Biochemist: A lone tyrosine sits in a loop of this site, just before a short, glycine-rich helix. The target is the PUA domain of the probable tRNA pseudouridine synthase B from Thermoplasma volcanium, and the binder is a nanobody.

The target sequence: YPKIVAKKSAVENIAHGSDLYVGGVKLIDGNFQKGDRVCVLSEDNELLGTGIARCDSSNLFMKVVDFDHIFVEAKHG

The starting nanobody: QVQLQESGGGLVQPGGSLRLSCAASGFTFSDYVMSWVRQAPGEGREWVSTILSDGSSTYYADSVKGRFTIARDNVKNTLYLLMDSLKSDDTAVYYCARFSDNGPEAAYWGQGTQVTVSS

A model of the two together, with the target as the first chain:
């Protein structure tokens, strides 16, 4: 799947159940269109989740990924 | 205090060019994804372009692709939009926007600068 790298500052927010928004994007690795399945990784290349792209990789704005699976654990607290 | 100040708008004929600037202060500019968004009279806000925090990647709405160029200068804390081949449909107020680290809302907007394309 195309890969999106999330900023370190977005990881905790994603772990608490947030989707990925444009402000949380570090870089895009690959091409995708709205509706395509994508992987979201940390800057350390750990899988944060998978989901559906809500924009094309060429038209990045607002909500980028609707997660359907999140693999990163939220901190207690 | 976060401030975004757009400038460079004006009246221009179709086919003309403008350079918009957005001076940023009150935050670490180089940490944030930035966008240009525009609003035509009687319309909702329309995304124009996005640039990643280090300037490594740029993205454009299909309506402006090939005509507009987004750029940033992280030393001068300034965002730019170079607009070429302007059309009447480009007439709008153009806003500089800073997004939160990951959330559904733009945290800060400028006051906007008017671009009018008319023969």
């Amino acid at each position: 799947y195309p890969k999106i790298v999330a900023k370190k500052s977005a990881v905790e927010n994603i772990a608490h159940g947030s989707d990925l928004y444009v402000g949380g994007v570090k870089l895009i690795d690959g091409n995708f269109q709205k509706g395509d399945r994508v992987c979201v990784l940390s800057e350390d290349n750990e899988l944060l989740g998978t989901g559906i792209a809500r924009c094309d990789s060429s038209n990045l704005f607002m909500k980028v990924v609707d997660f359907d699976h999140i693999f990163v654990e939220a901190k207690h607290g | 205090q976060v401030q975004l100040q757009e400038s460079g708008g004006g009246l221009v004929q179709p086919g003309g060019s403008l350079r918009l600037s957005c001076a940023a202060s009150g935050f670490t500019f180089s940490d944030y994804v930035m966008s240009w968004v525009r609003q035509a009279p009687g319309e909702g806000r329309e995304w124009v372009s996005t640039i990643l925090s280090d300037g490594s990647s740029t993205y454009y709405a299909d309506s402006v692709k090939g005509r507009f160029t987004i750029a940033r200068d992280n030393v001068k804390n300034t965002l730019y939009l170079l607009m070429d081949s302007l059309k009447s449909d480009d007439t709008a107020v153009y806003y500089c926007a800073r997004f939160s680290d990951n959330g559904p809302e733009a945290a800060y907007w400028g006051q906007g600068t008017q671009v009018t394309v008319s023969s």

How do they meet?

Structural biologist: Every structure and binding outcome here is a prediction from a modelled interface, not a measurement. Numbering runs sequentially along each chain, without an antibody scheme. The binder's CDR3 loop lies against the target's Tyr21 and nearby helices, while its CDR2 and framework meet the target loop from Ser58 to Phe61.

Biochemist: What does serine 100 to aspartate do in CDR3?

Structural biologist: The modelled interface is essentially unchanged, so the start remains the current lead. Either side chain only grazes the target's Gly23, which probably leaves the added charge little to do. Nearby, the binder's Asn102 loses its packing against target Tyr21.

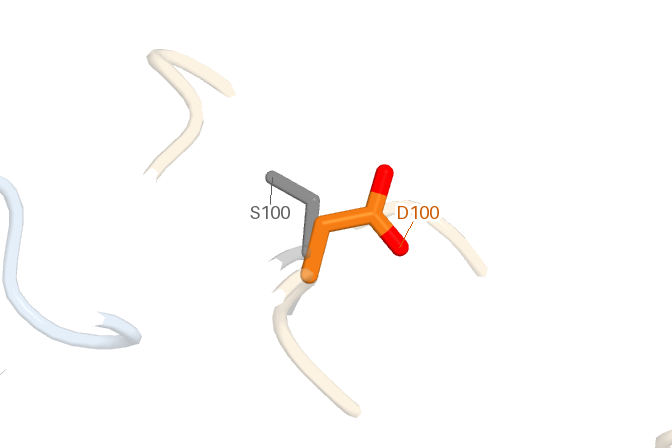
Serine 100 to aspartate, with the old side chain gray and the new orange; target residues, blue in close-ups, are too distant to appear here. Each close-up shows one of several predicted models, with close polar atoms joined by dashes; the text follows the consensus of the predictions, so the two can differ.

Biochemist: And asparagine 102 to leucine, in the same loop?

Structural biologist: That is expected to be a weaker binder. Asn102 nestles among the target's Ala10, Leu20, Tyr21 and Gly24, hydrogen bonding to Asn13 and the backbone of Asp19 and Tyr21. Leucine is similar in size but cannot make those bonds. That is the likely cost, though the variant cannot be placed reliably.

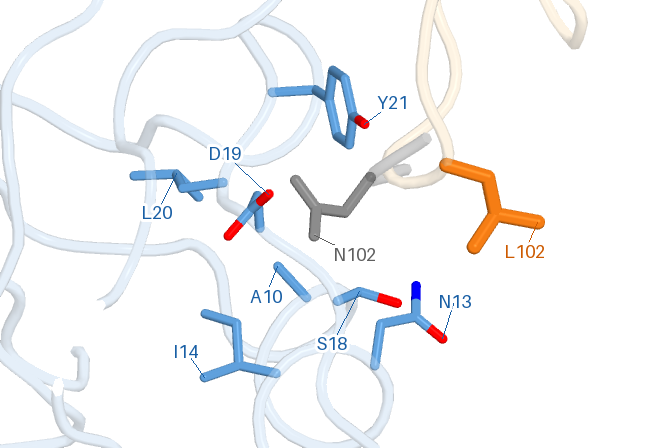
Asparagine 102 to leucine, with target residues including Asn13, Asp19 and Tyr21.

Biochemist: What about proline 104 to tryptophan, also in CDR3?

Structural biologist: The calculation disfavors it. Proline rests against the target's Tyr21, and tryptophan's position is uncertain. A compact ring that restrains the loop may suit this spot better than a bulky one.

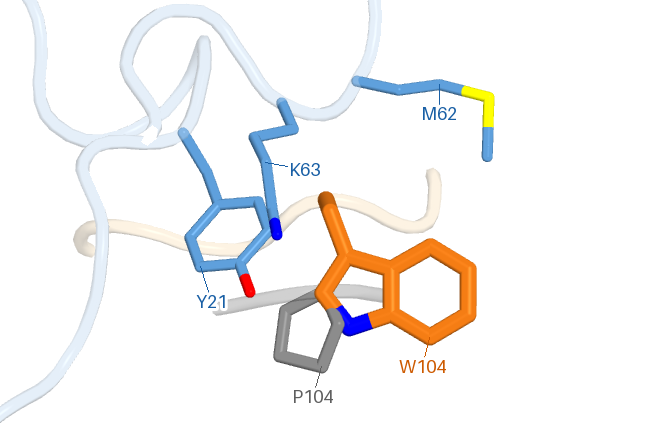
Proline 104 to tryptophan, beside target Tyr21, Met62 and Lys63.

Biochemist: How does asparagine 102 to glycine fare?

Structural biologist: It is inferior by the score. No dependable arrangement emerges, but removing the side chain presumably forfeits the bonds to target Asn13, Asp19 and Tyr21, and may loosen CDR3.

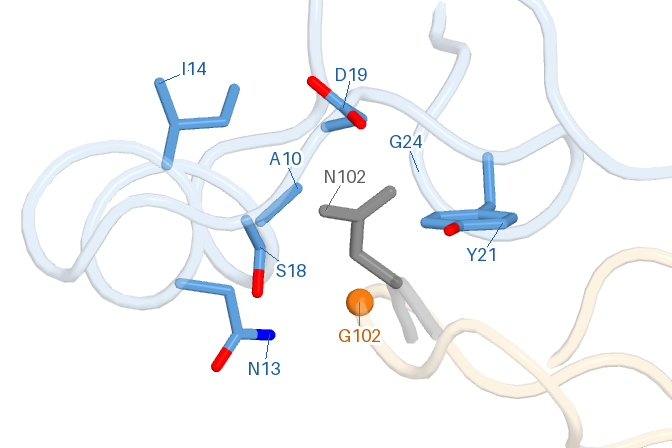
Asparagine 102 to glycine, near target Ala10, Asn13 and Tyr21.

Biochemist: This round pairs aspartate 31 to tryptophan with valine 33 to phenylalanine, both in CDR1. What happens?

Structural biologist: The modelled interface deteriorates sharply. Originally, Asp31 makes a backbone hydrogen bond with the target's Lys7, and Val33 lies against its Gly23. Large aromatics might crowd that close approach, but the new geometry is uncertain, and neither mutation can be blamed alone.

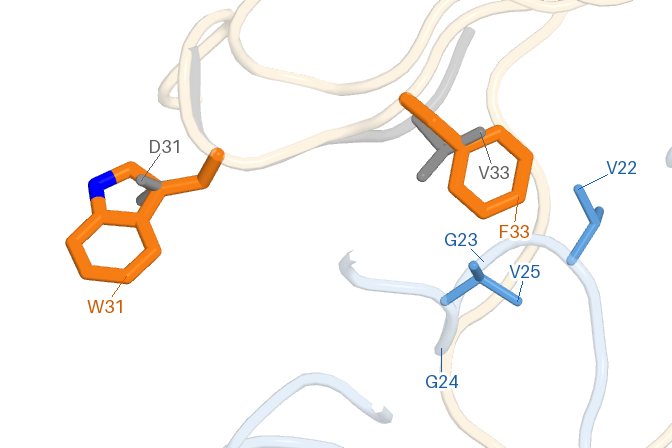
Valine 33 to phenylalanine and aspartate 31 to tryptophan, laid onto the earlier design's pose, with target Val22 through Val25.

Biochemist: And leucine 52 to phenylalanine, in CDR2?

Structural biologist: Weaker binding is predicted. Leucine makes a hydrophobic contact with the target's Val25. A rigid ring may fit there less easily, although the model offers no trustworthy placement to confirm it.

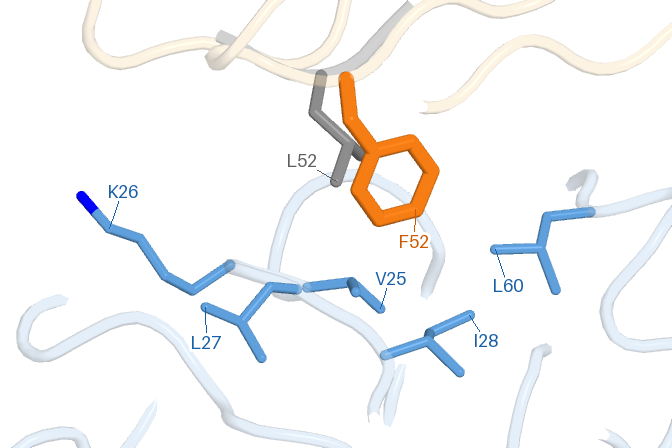
Leucine 52 to phenylalanine, near target Val25, Ile28 and Leu60.

Biochemist: What comes of asparagine 102 to phenylalanine?

Structural biologist: It is disfavored by the calculation, and its binding geometry is unresolved. The ring offers hydrophobic surface, but nothing to replace the amide's hydrogen bonds with the target backbone.

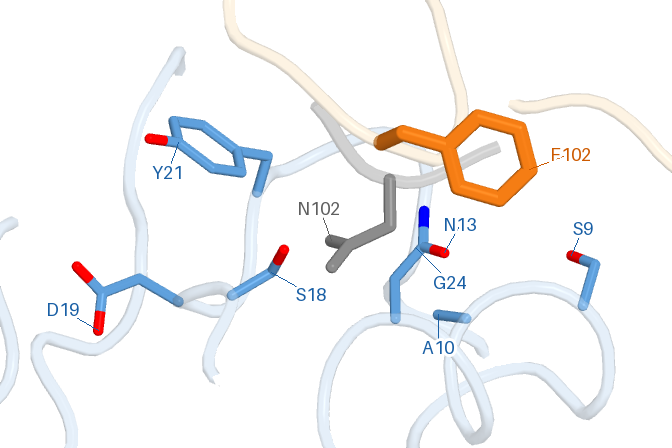
Asparagine 102 to phenylalanine, with target Asn13, Asp19 and Tyr21.

Biochemist: How about asparagine 102 to aspartate?

Structural biologist: By the score it is inferior, again without a reliable pose. Aspartate keeps the shape but swaps a hydrogen bond donor for a negative charge, which suggests that shape alone does not satisfy the target around Asp19.

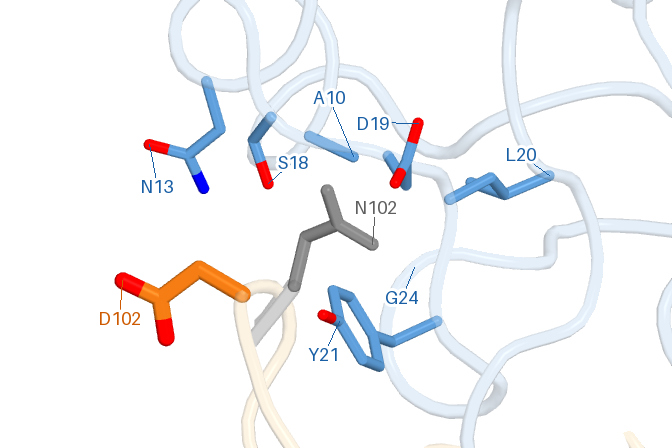
Asparagine 102 to aspartate, among target Asn13, Ser18, Asp19 and Tyr21.

Biochemist: What does serine 53 to threonine do in CDR2?

Structural biologist: The modelled interface improves, and this becomes the current lead. Serine only brushes the target's Lys26, whereas threonine hydrogen bonds to it. The extra methyl group may help orient the hydroxyl.

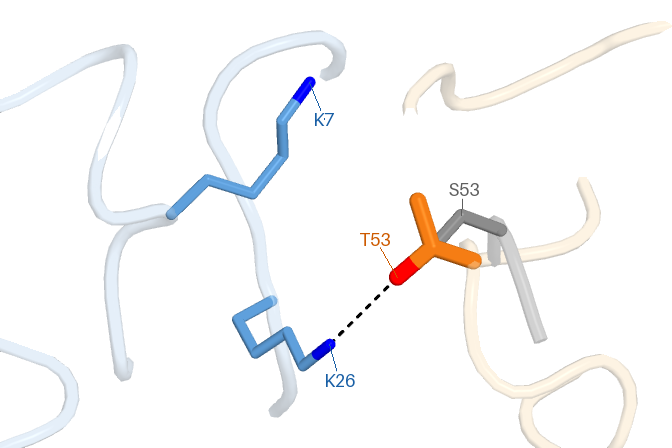
Serine 53 to threonine, beside target Lys7 and Lys26.

Biochemist: With Thr53 carried forward, what about asparagine 102 to methionine?

Structural biologist: It is expected to bind more weakly. Methionine touches the target's Asn13 but makes none of asparagine's hydrogen bonds. The binder's Asp101 also loses its packing with target Ser9 and its backbone bond to Gly24, so the disturbance seems to spread, despite a contact gained between binder Trp47 and target Leu60.

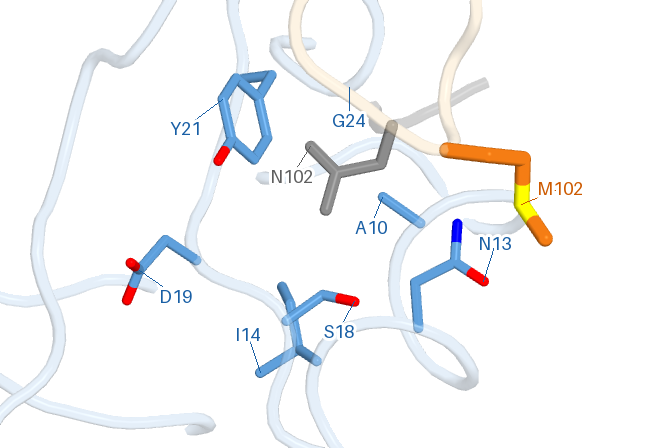
Asparagine 102 to methionine, near target Asn13, Tyr21 and Gly24.

Biochemist: And aspartate 101 to glutamate together with asparagine 102 to tyrosine?

Structural biologist: The pair is inferior to the current lead by the score. Glutamate keeps the salt bridge to target Lys7 and the hydrogen bond to Ser9, and meets Gly23, but loses the backbone bond to Gly24. Tyrosine merely leans on target Asn13, and binder Thr53 loses its bond to target Lys26. The mutations' separate costs are unknown.

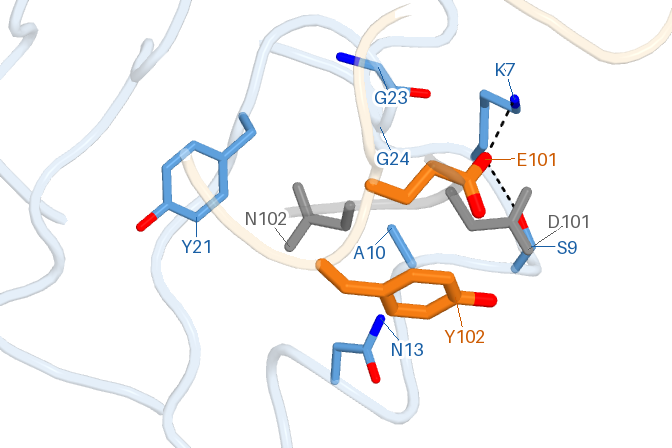
Asparagine 102 to tyrosine and aspartate 101 to glutamate, with target Lys7, Ser9 and Asn13.

Biochemist: This round combines threonine 50 to asparagine in CDR2 with phenylalanine 99 to histidine in CDR3. What is the outcome?

Structural biologist: The calculation favors it strongly, and both mutations join the current lead. Asn50 bonds to the backbone of target Leu60, as threonine does. His99 keeps phenylalanine's contact with target Gly23 but gives up Val22 and Phe61. Binder Tyr59 gains contact with target Asn59, while binder Asp101 loses its backbone bond to target Gly24. These shifts don't readily explain so large a gain, and neither mutation can take sole credit.

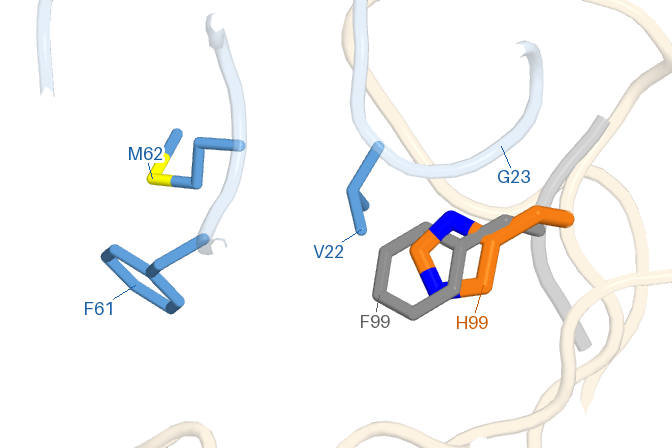
Phenylalanine 99 to histidine, with target Val22, Gly23, Phe61 and Met62.

Biochemist: How does asparagine 102 to aspartate behave in this background?

Structural biologist: A much weaker binder is expected. Here asparagine bonds to the target's Asn13 and Ser18 and the backbone of Asp19 and Tyr21. Aspartate retains only packing against Asn13, plausibly because it cannot donate hydrogen bonds. Neighboring contacts rearrange too, with binder His99 trading target Gly23 for Val22.

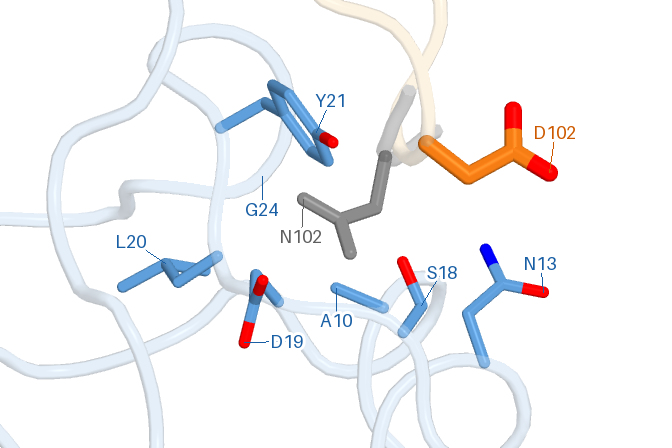
Asparagine 102 to aspartate, with target Asn13 and Ser18 through Tyr21.

Biochemist: And asparagine 102 to histidine?

Structural biologist: The modelled interface deteriorates greatly. Histidine still touches and bonds to target Asn13, but the other hydrogen bonds vanish, and binder His99 loses target Gly23. The ring can donate and accept, yet apparently lacks the amide's geometry.

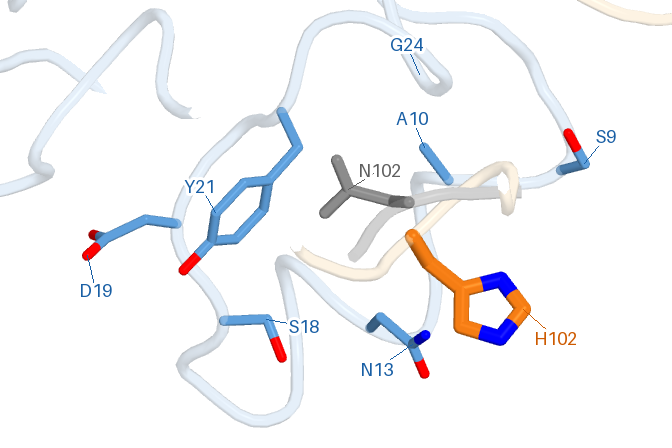
Asparagine 102 to histidine, near target Asn13, Ser18 and Asp19.

Biochemist: What follows from asparagine 50 to aspartate?

Structural biologist: The calculation disfavors it. The hydrogen bond to the backbone of target Leu60 disappears, leaving only glancing contact with Val22, Leu60 and Phe61. Threonine and asparagine can both donate to a backbone carbonyl, so this position probably needs a donor.

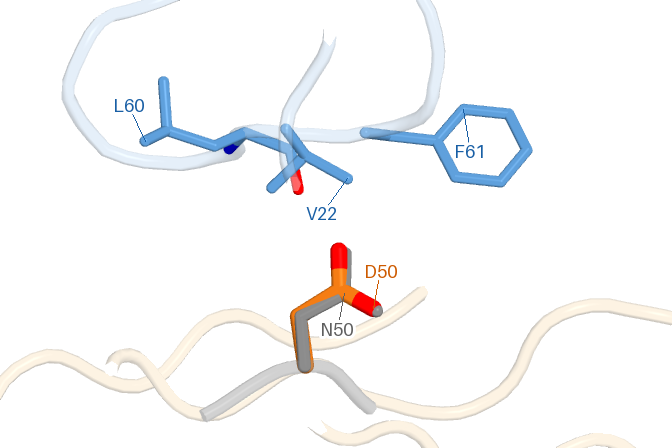
Asparagine 50 to aspartate, beside target Val22, Leu60 and Phe61.

Biochemist: What about threonine 53 to glutamate, with glycine 103 to asparagine in CDR3?

Structural biologist: That variant is far inferior by the score. Thr53 only skims the target's Lys7 and Lys26 in the current lead, and glutamate forms salt bridges with both. Position 103 hardly reaches target Tyr21 either way. The contacts don't explain the loss. Replacing glycine might strain the loop beside Asn102, but neither mutation is tested alone.

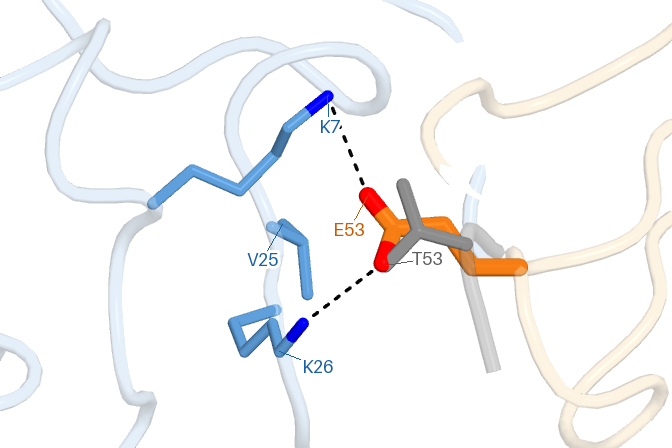
Threonine 53 to glutamate, with target Lys7, Val25 and Lys26.

Biochemist: And alanine 106 to tyrosine, further along CDR3?

Structural biologist: It is expected to be a stronger binder and becomes the current lead. Neither residue contacts the target consistently, and binder Asp101 even loses its salt bridge to target Lys7. An effect on loop shape is possible, but the contacts leave the gain unexplained.

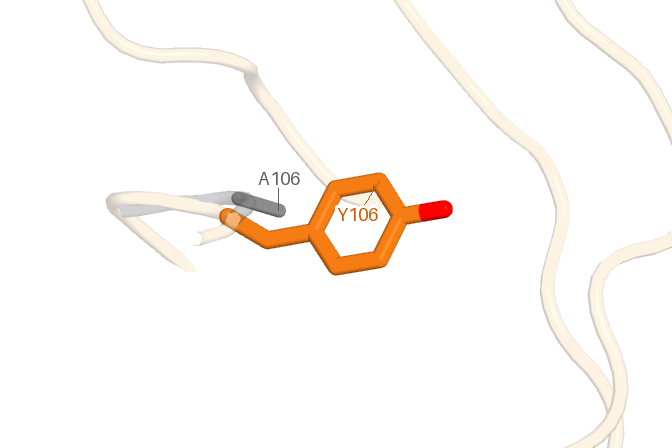
Alanine 106 to tyrosine, with no target residue close enough to be drawn.

Biochemist: What does tyrosine 59 to leucine do in CDR2?

Structural biologist: It is heavily disfavored by the calculation. Tyrosine spans the target's Ser58, Asn59 and Leu60, whereas leucine meets Asn59 and Phe61. Binder Leu52 picks up target Leu60, but the broad aromatic ring seems to cover this loop better.

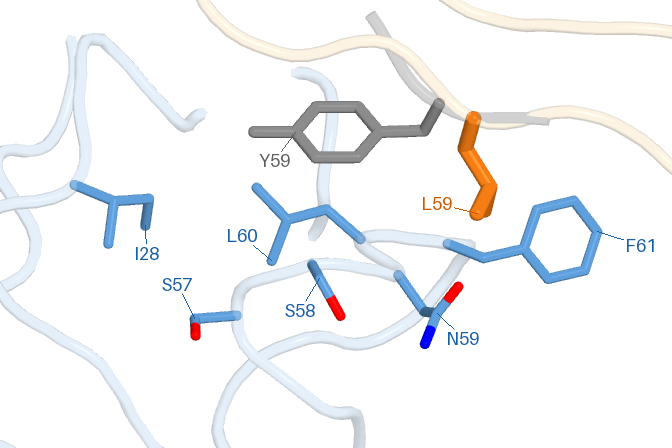
Tyrosine 59 to leucine, with target Ile28 and Ser57 through Phe61.

Biochemist: Which design comes out best overall?

Structural biologist: The one carrying threonine 50 to asparagine, serine 53 to threonine, phenylalanine 99 to histidine and alanine 106 to tyrosine. It is far superior to the start by the score, and its interface is predicted with confidence.

Its sequence: QVQLQESGGGLVQPGGSLRLSCAASGFTFSDYVMSWVRQAPGEGREWVSNILTDGSSTYYADSVKGRFTIARDNVKNTLYLLMDSLKSDDTAVYYCARHSDNGPEYAYWGQGTQVTVSS

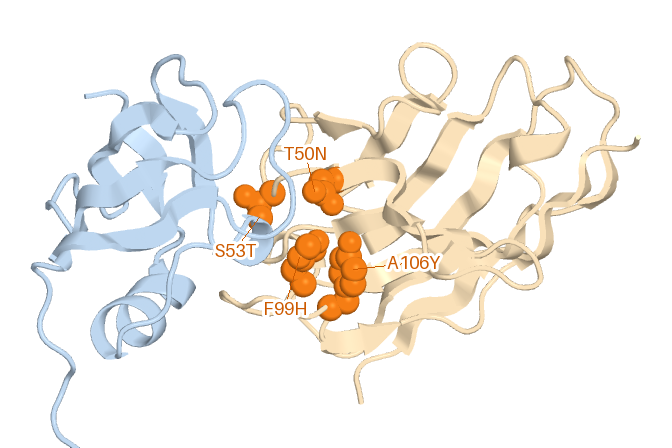
The whole final complex, with the target pale blue, the binder pale orange and side chains that differ from the start as orange spheres.

Biochemist: So what does this target want from a binder?

Structural biologist: The predictions favor a small, neutral amide at binder position 102, bonding to target Asn13 and the backbone of Asp19 and Tyr21. Beside it, Asp101 bonds to target Ser9 and a compact Pro104 meets target Tyr21. Against the target loop around Leu60, they favor a hydrogen bond donor at 50 and a broad aromatic at 59, with framework Trp47 touching target Phe61. They also favor His99 together with Asn50, threonine at 53 and, for unclear reasons, tyrosine at 106.

They argue against replacing Asn102, putting aspartate at 50 or leucine at 59, and adding aromatic bulk at 52, at 104, or at 31 and 33 together. Glutamate at 53 paired with asparagine at 103 is also disfavored, even with its new salt bridges.